# Shaping a minibinder against an archaeal homing endonuclease

Our target was an archaeal protein containing a LAGLIDADG homing endonuclease domain, and our binder was a helical miniprotein of 76 residues.

Target sequence: MGGRLNKSIKNRQIYVYSSSHLTPTERVKFFYALKGRNGKPGILDTTQSVFFAKSVLSVLPAQFEEIEQFLKEWNCKFYIKKIKSSNKPTHALIRYSTTHMNSTERVKFVYAVHGRGSSEGFLRDKEILAKTALFVSIKKLAEIKKFFGSWNCELLIEEVEASE

Starting binder: MLPMLDLIEAMEGLIAEALQSKSPEWRKAAKEQQVVMNKVKALLKKYGTTEHPETKAMIEIFHAGNDRVLKLADQQ

Predicted complex (target, then binder):
């Protein structure tokens, strides 16, 4: 078991999936299949995959096929970002939370992040993986910290090298 | 599409709060904006994109109403 998670293996894939096609009942079943329940392991436990954020998984190479099969069995659309650990990172994988914001703040924040009509927001569509998860050029990291800091958001940041 | 879905979710929260307000003006704006938001949701479901001309026109109305609801929120 330990040998399959060899520390020298640095490649990963970030799976960004949608569950919006699922009914409320199906989403509960999907969540339990994904994360487990009552001592019964879910797919993330059995593959030792990381739940980075809602709709965003980090998966090691040995587990790509099993995770993709799982998502396909649930009819989830998904796309992949290929990354690796590096001392010369090119990108940052970022998670943030807005749970500290009241309703007015959340609307203002969404406008600041995404913009509206002809007014550009802080982030580009390509930088957004999911509601609270980003994939950005390392060159933008200082601006990201400043922007999210001004909104009192703490960040979880992982610097990575993007693979083409 | 994801930016608009995020905005709709945030506005659902703000509208819900405004509908419970003691301010008749804020409640009225929220009720009107609920109707607009429902139209945006329907157009997004129908066309599957924010780029259809009918959807773009309704989104601009949605933004204008959001500004009004926000302005009233700031007065609370």
């Amino acid at each position: 078991m330990g040998g399959r998670l060899n520390k020298s293996i640095k490649n990963r894939q970030i799976y960004v999936y949608s569950s919006s096609h699922l009914t409320p009942t199906e989403r509960v079943k999907f969540f339990y299949a994904l994360k487990g329940r009552n001592g019964k392991p879910g797919i993330l436990d059995t593959t030792q995959s990381v739940f980075f954020a809602k709709s965003v998984l980090s998966v090691l190479p040995a587990q790509f096929e099993e995770i993709e099969q799982f998502l396909k069995e649930w009819n989830c659309k998904f796309y992949i970002k290929k990354i690796k650990s590096s001392n010369k990172p090119t990108h940052a994988l970022i998670r943030y939370s807005t749970t500290h914001m009241n309703s007015t703040e959340r609307v203002k924040f969404v406008y600041a992040v995404h913009g509206r009509g002809s007014s550009e927001g802080f982030l580009r569509d390509k930088e957004i993986l999911a509601k609270t998860a980003l994939f950005v050029s390392i060159k933008k990291l200082a601006e990201i910290k400043k922007f999210f800091g001004s909104w009192n958001c703490e960040l979880l940041i992982e610097e990575v090298e993007a693979s083409e | 599409m994801l930016p608009m879905l995020d905005l709709i979710e945030a506005m659902e929260g703000l509208i819900a709060e405004a509908l419970q307000s003691k301010s008749p003006e804020w409640r009225k704006a929220a009720k009107e904006q609920q109707v607009v938001m429902n139209k945006v949701k329907a157009l997004l479901k129908k066309y599957g994109t924010t780029e259809h001309p009918e959807t773009k026109a309704m989104i601009e109305i949605f933004h204008a109403g959001n500004d009004r609801v926000l302005k009233l929120a700031d007065q609370q």

The site comprised a helical stretch of the target, S103 to H114, and nearby residues including R116, D125 and K131. The binder faced it with helices 1 and 3.

All structures and binding changes here were computed, and none was checked by experiment. Each mutant was built on and compared with the reference, the best design up to that point.

## 1. D74E

D74E was predicted to leave the binder neither tighter nor looser. In helix 3, D74 formed a salt bridge with target K108, and the longer glutamate kept it. Binder L14 and L70 lost some packing, at no evident cost.

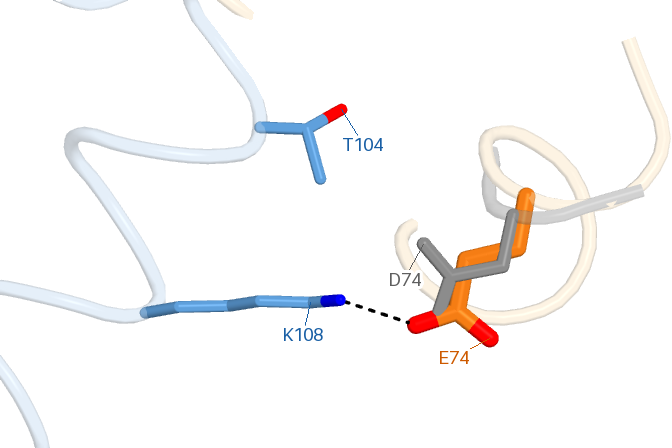
D74E near T104 and K108, with the old side chain gray, the new one orange and target residues blue, as in every close-up. Here and below, any dashes link polar atoms that lie close in one sampled model; some don't hold up in repeat predictions, and the text doesn't count them.

## 2. E60L

E60L, also in helix 3, had a neutral influence on predicted binding. The glutamate only grazed target G117 and the leucine found no lasting partner, so there was apparently little to lose.

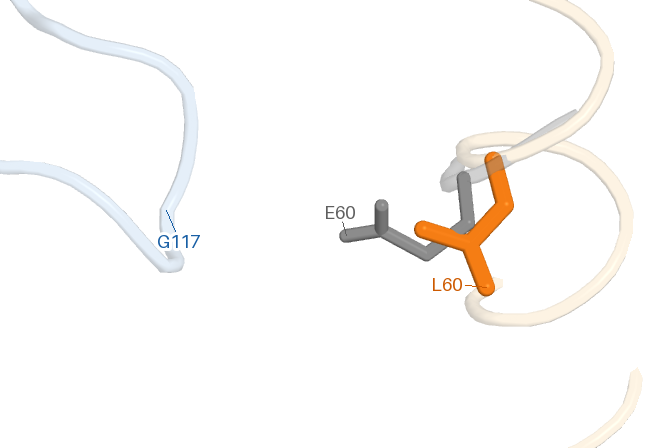
E60L beside target G117.

## 3. D67E

When we swapped in D67E, the modelled binder ended up binding much like the reference. Both acids reached from helix 3 to form a salt bridge with target R116, whose flexible side chain presumably accommodated either length.

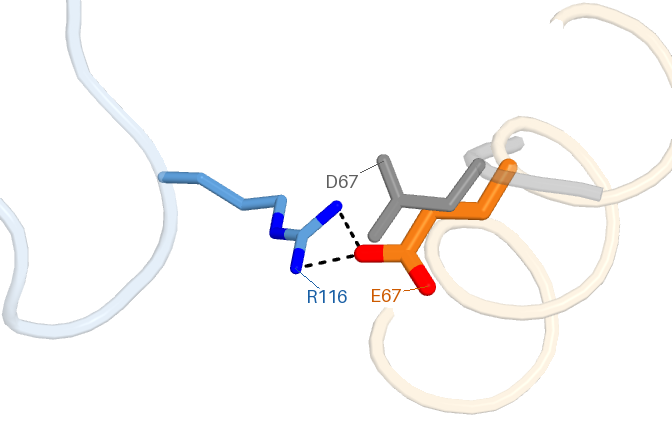
D67E beside target R116.

## 4. D74N

With D74N installed, we had a binder predicted to be equivalent. The salt bridge to target K108 became a hydrogen bond, suggesting that a neutral polar partner was enough for this lysine. The starting design remained our reference.

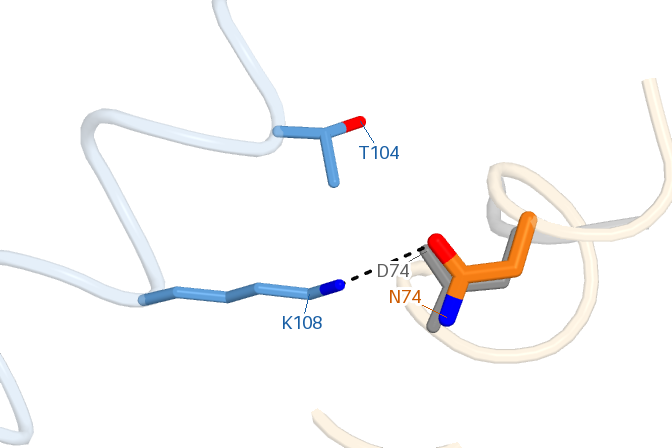
D74N near target T104 and K108.

## 5. P3K

P3K made the binder tighter in the predictions. Near the start of helix 1, proline had packed against target H114. Lysine preserved that contact and added a salt bridge to target D125, while binder D6 gained packing on H114. The new charge pair plausibly explained the gain, and this mutant became the reference.

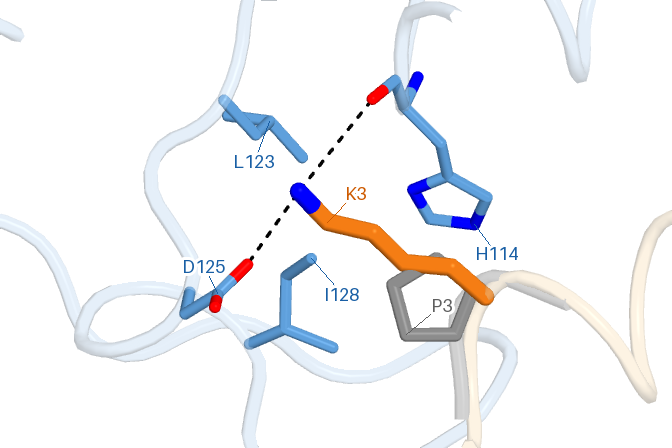
P3K among target H114, L123, D125 and I128.

## 6. K3S, L7I, M11F and L70F

Together, K3S, L7I, M11F and L70F strongly disfavored predicted binding. In the reference, K3 paired with target D125, while L7, M11 and L70 covered the hydrophobic patch around target V107, V110 and Y111. The mutant could not be placed reliably on the target, so we had no new contacts to inspect. Two added rings may have crowded the interface, but no single substitution could be blamed.

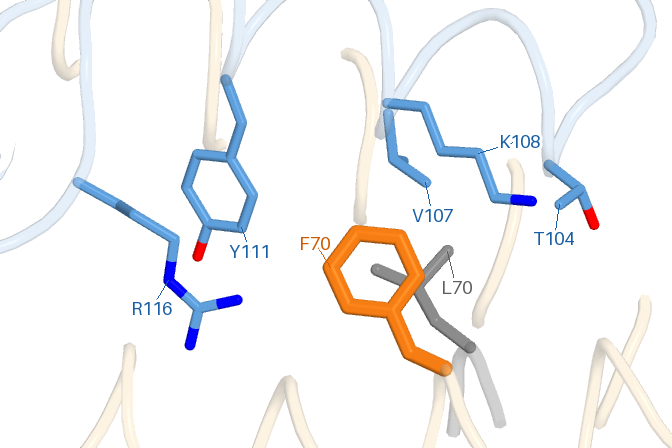
L70F among target T104, V107, K108, Y111 and R116.

## 7. D6F, L7I, D67E and L70I

Swapping in D6F, L7I, D67E and L70I left computed binding about where it was. F6 packed on target H114 and K131 but lacked the aspartate's hydrogen bond to H114 and its contact with V110. I7 still covered V110 and Y111, and E67 still paired with R116. I70 retained V107 and K108 while losing T104 and Y111. The combination was tolerated, although gains and losses could have cancelled.

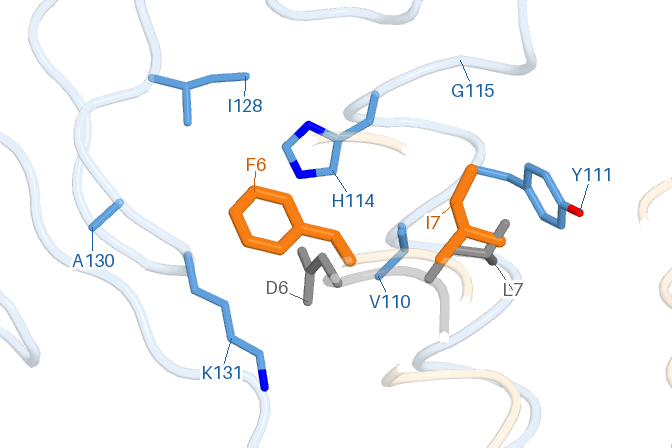
D6F and L7I near target V110, Y111, H114, G115, I128, A130 and K131.

## 8. L7Y

With L7Y installed, the binder was expected to be inferior. Like leucine, tyrosine packed from helix 1 on target V110 and Y111, and it also reached H114 and hydrogen-bonded to the G115 backbone. But binder A10 lost its packing on target R106, as did binder H63 on R116. The larger ring probably made its own contacts at the expense of the surrounding fit.

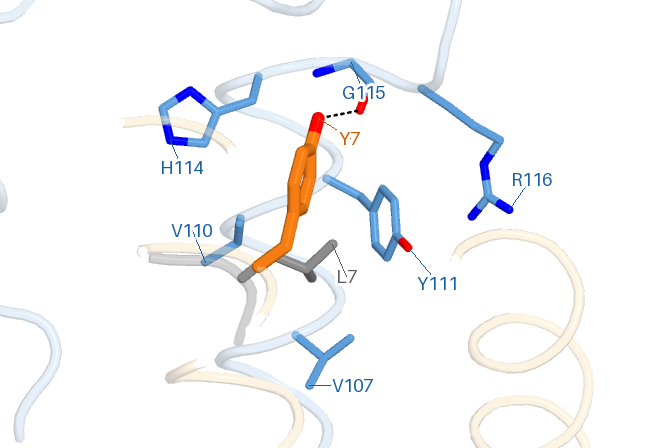
L7Y among target V107, V110, Y111, H114, G115 and R116.

## 9. A73L

A73L, in helix 3, gave a looser binder by prediction. Alanine and leucine both merely brushed target T104, so the contacts did not explain the decline.

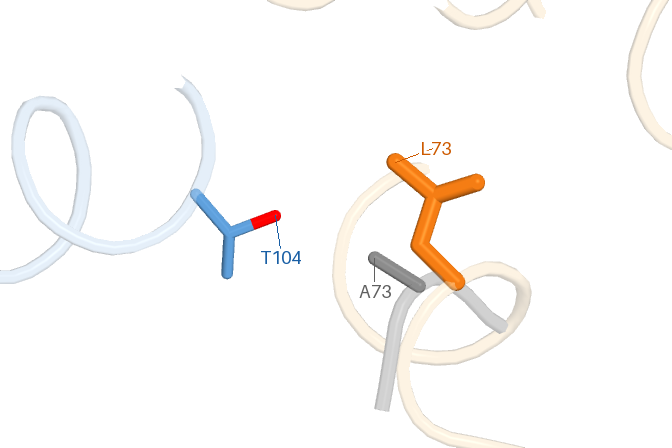
A73L beside target T104.

## 10. D67S

D67S neither favored nor disfavored modelled binding. Serine replaced the salt bridge to target R116 with a hydrogen bond, and the backbone of binder H63 gained another to the same arginine. These may have compensated for the lost charge.

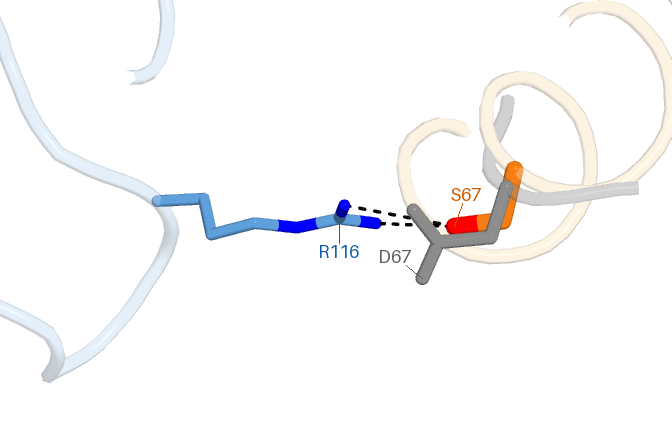
D67S beside target R116.

## 11. H63E

Once we swapped in H63E, the binder ended up far weaker in the predictions. The helix 3 histidine had hydrogen-bonded to target Y111 and packed on both Y111 and R116, whereas glutamate scarcely reached either. Helix 1 contacts shifted too, and binder K3 lost its salt bridge to D125. An acid near an arginine might sound attractive, but it apparently could not replace a ring that both packed and hydrogen-bonded.

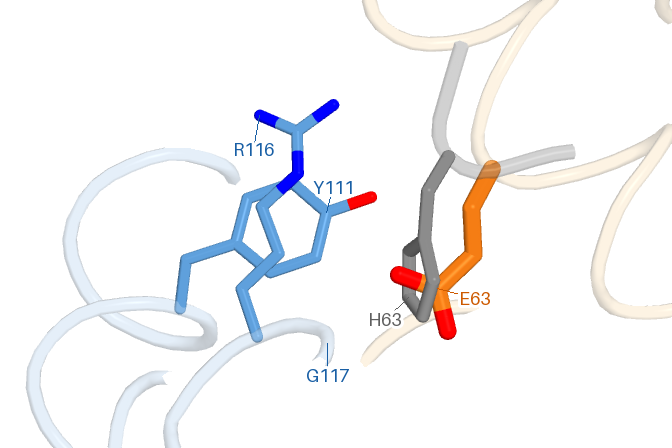
H63E near target Y111, R116 and G117.

## 12. D6I

With D6I installed, the binder was predicted to be far superior. The helix 1 aspartate had lain against target V110, H114 and K131, hydrogen-bonding to H114. Isoleucine gave up that bond but packed on the same residues, while binder K3 gained packing on I128 and E9 on K131.

This surface, formed by a valine, a histidine ring and presumably the lysine's hydrocarbon stem, seemed to suit a branched hydrophobe better than a charge that is costly to strip of water. We carried D6I into the reference.

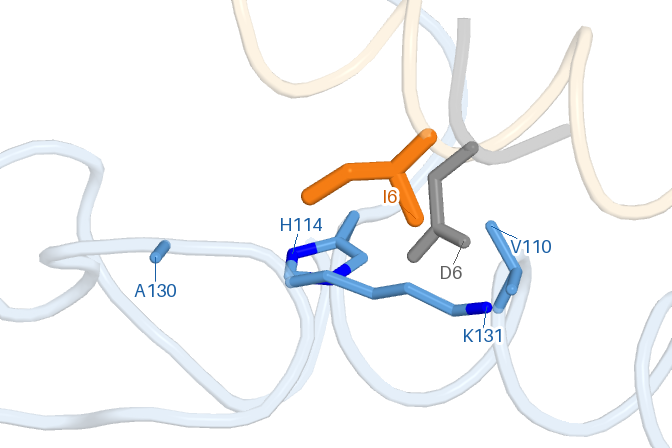
D6I among target V110, H114, A130 and K131.

## 13. I6T, L14A, N66R and D67H

I6T, L14A, N66R and D67H together made the modelled binder much looser. In helix 1, T6 kept only target V110, losing H114 and K131, and A14 kept only S103, losing T104 and V107. In helix 3, R66 lost the asparagine's hydrogen bond to Y111 and brought positive charge close to R116, while H67 gave up the salt bridge there. Thinner packing and repulsion were both plausible causes, but we could not separate them.

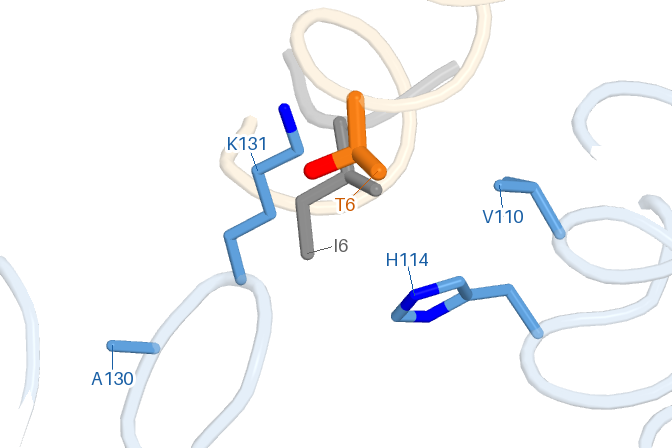
I6T near target V110, H114, A130 and K131.

## 14. A73L

A73L, now in the reference carrying K3 and I6, disfavored predicted binding. Here alanine packed against target T104, while leucine made only glancing contact. Both tests suggested that a small side chain fitted this spot better.

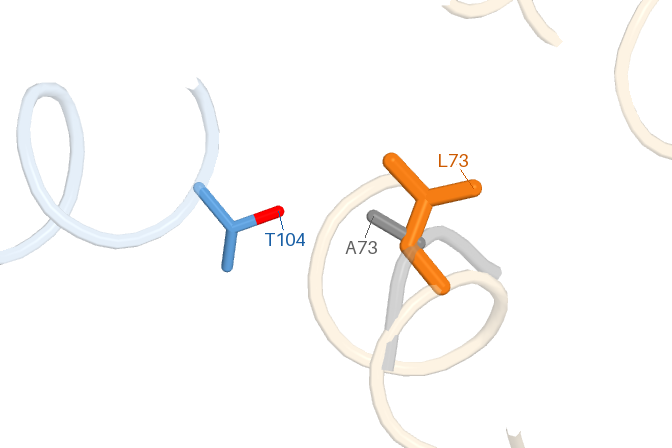
A73L and target T104.

## 15. E9D, W26Y, A64V and D67W

With E9D, W26Y, A64V and D67W swapped in, the binder ended up stronger by prediction. D9, in helix 1, kept the salt bridge to target K131 but lost the glutamate's packing. Position 26, in helix 2, had no persistent target contact before or after. V64 just reached R116, which alanine had not, and W67 lost the salt bridge to it. These contacts did not account for the gain, and no substitution could be credited alone. All four entered the reference.

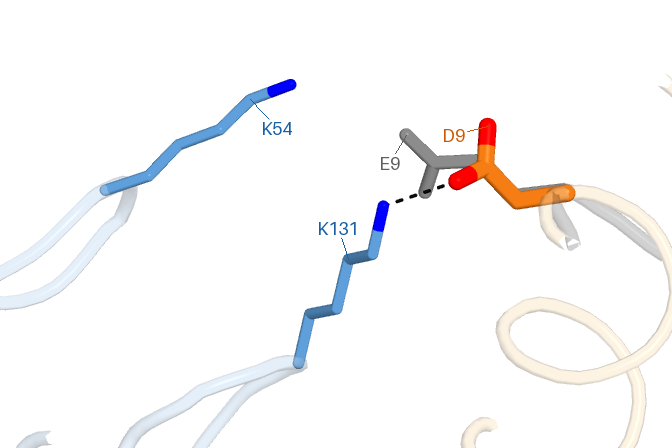
E9D near target K54 and K131.

## 16. E60A

With E60A installed, the binder was expected to be equivalent. In this reference, E60 formed a salt bridge with target R116. Alanine lost it and found no other partner, suggesting that the pair contributed little. We kept E60.

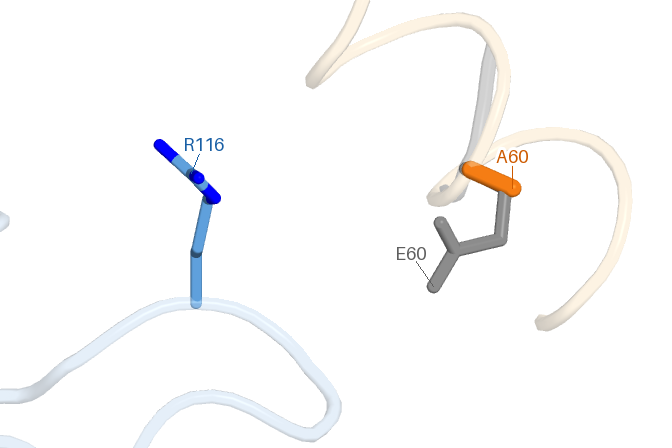
E60A beside target R116.

## What the predictions favored

The best design was mutant 15, carrying P3K, D6I, E9D, W26Y, A64V and D67W. Its predicted binding was far better than that of the start, and its interface was modelled with confidence.

Final binder: MLKMLILIDAMEGLIAEALQSKSPEYRKAAKEQQVVMNKVKALLKKYGTTEHPETKAMIEIFHVGNWRVLKLADQQ

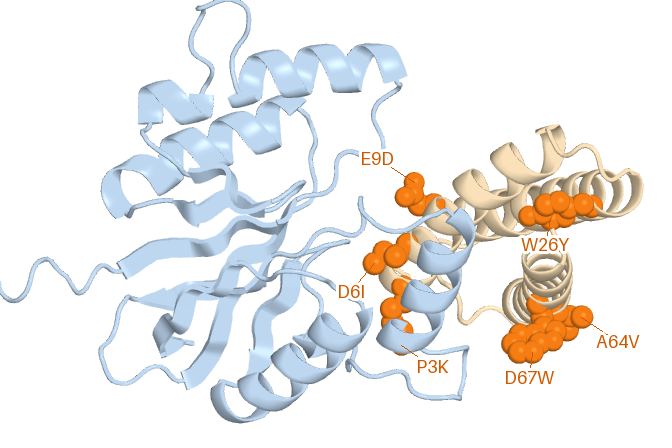
The final complex, with the target pale blue, the binder pale orange and side chains that differ from the start as orange spheres.

On helix 1, the predictions favored lysine at position 3, reaching target D125, and isoleucine at 6, against V110, H114 and K131. Binder L7, A10, M11 and L14, joined by L70 from helix 3, covered the patch around target V107, V110 and Y111. On helix 3, the predictions favored histidine at 63, which joined N66 in packing on and hydrogen-bonding to Y111.

The acids were more negotiable. Position 9 paired with target K131 as either aspartate or glutamate, and the individual salt bridges from 60, 67 and 74 each appeared dispensable. The substitutions to avoid were tyrosine at 7, glutamate at 63 and leucine at 73. Less certainly, since they came in combinations, the predictions also argued against rings at 11 and 70, smaller residues at 6 and 14, and a positive charge at 66 beside target R116.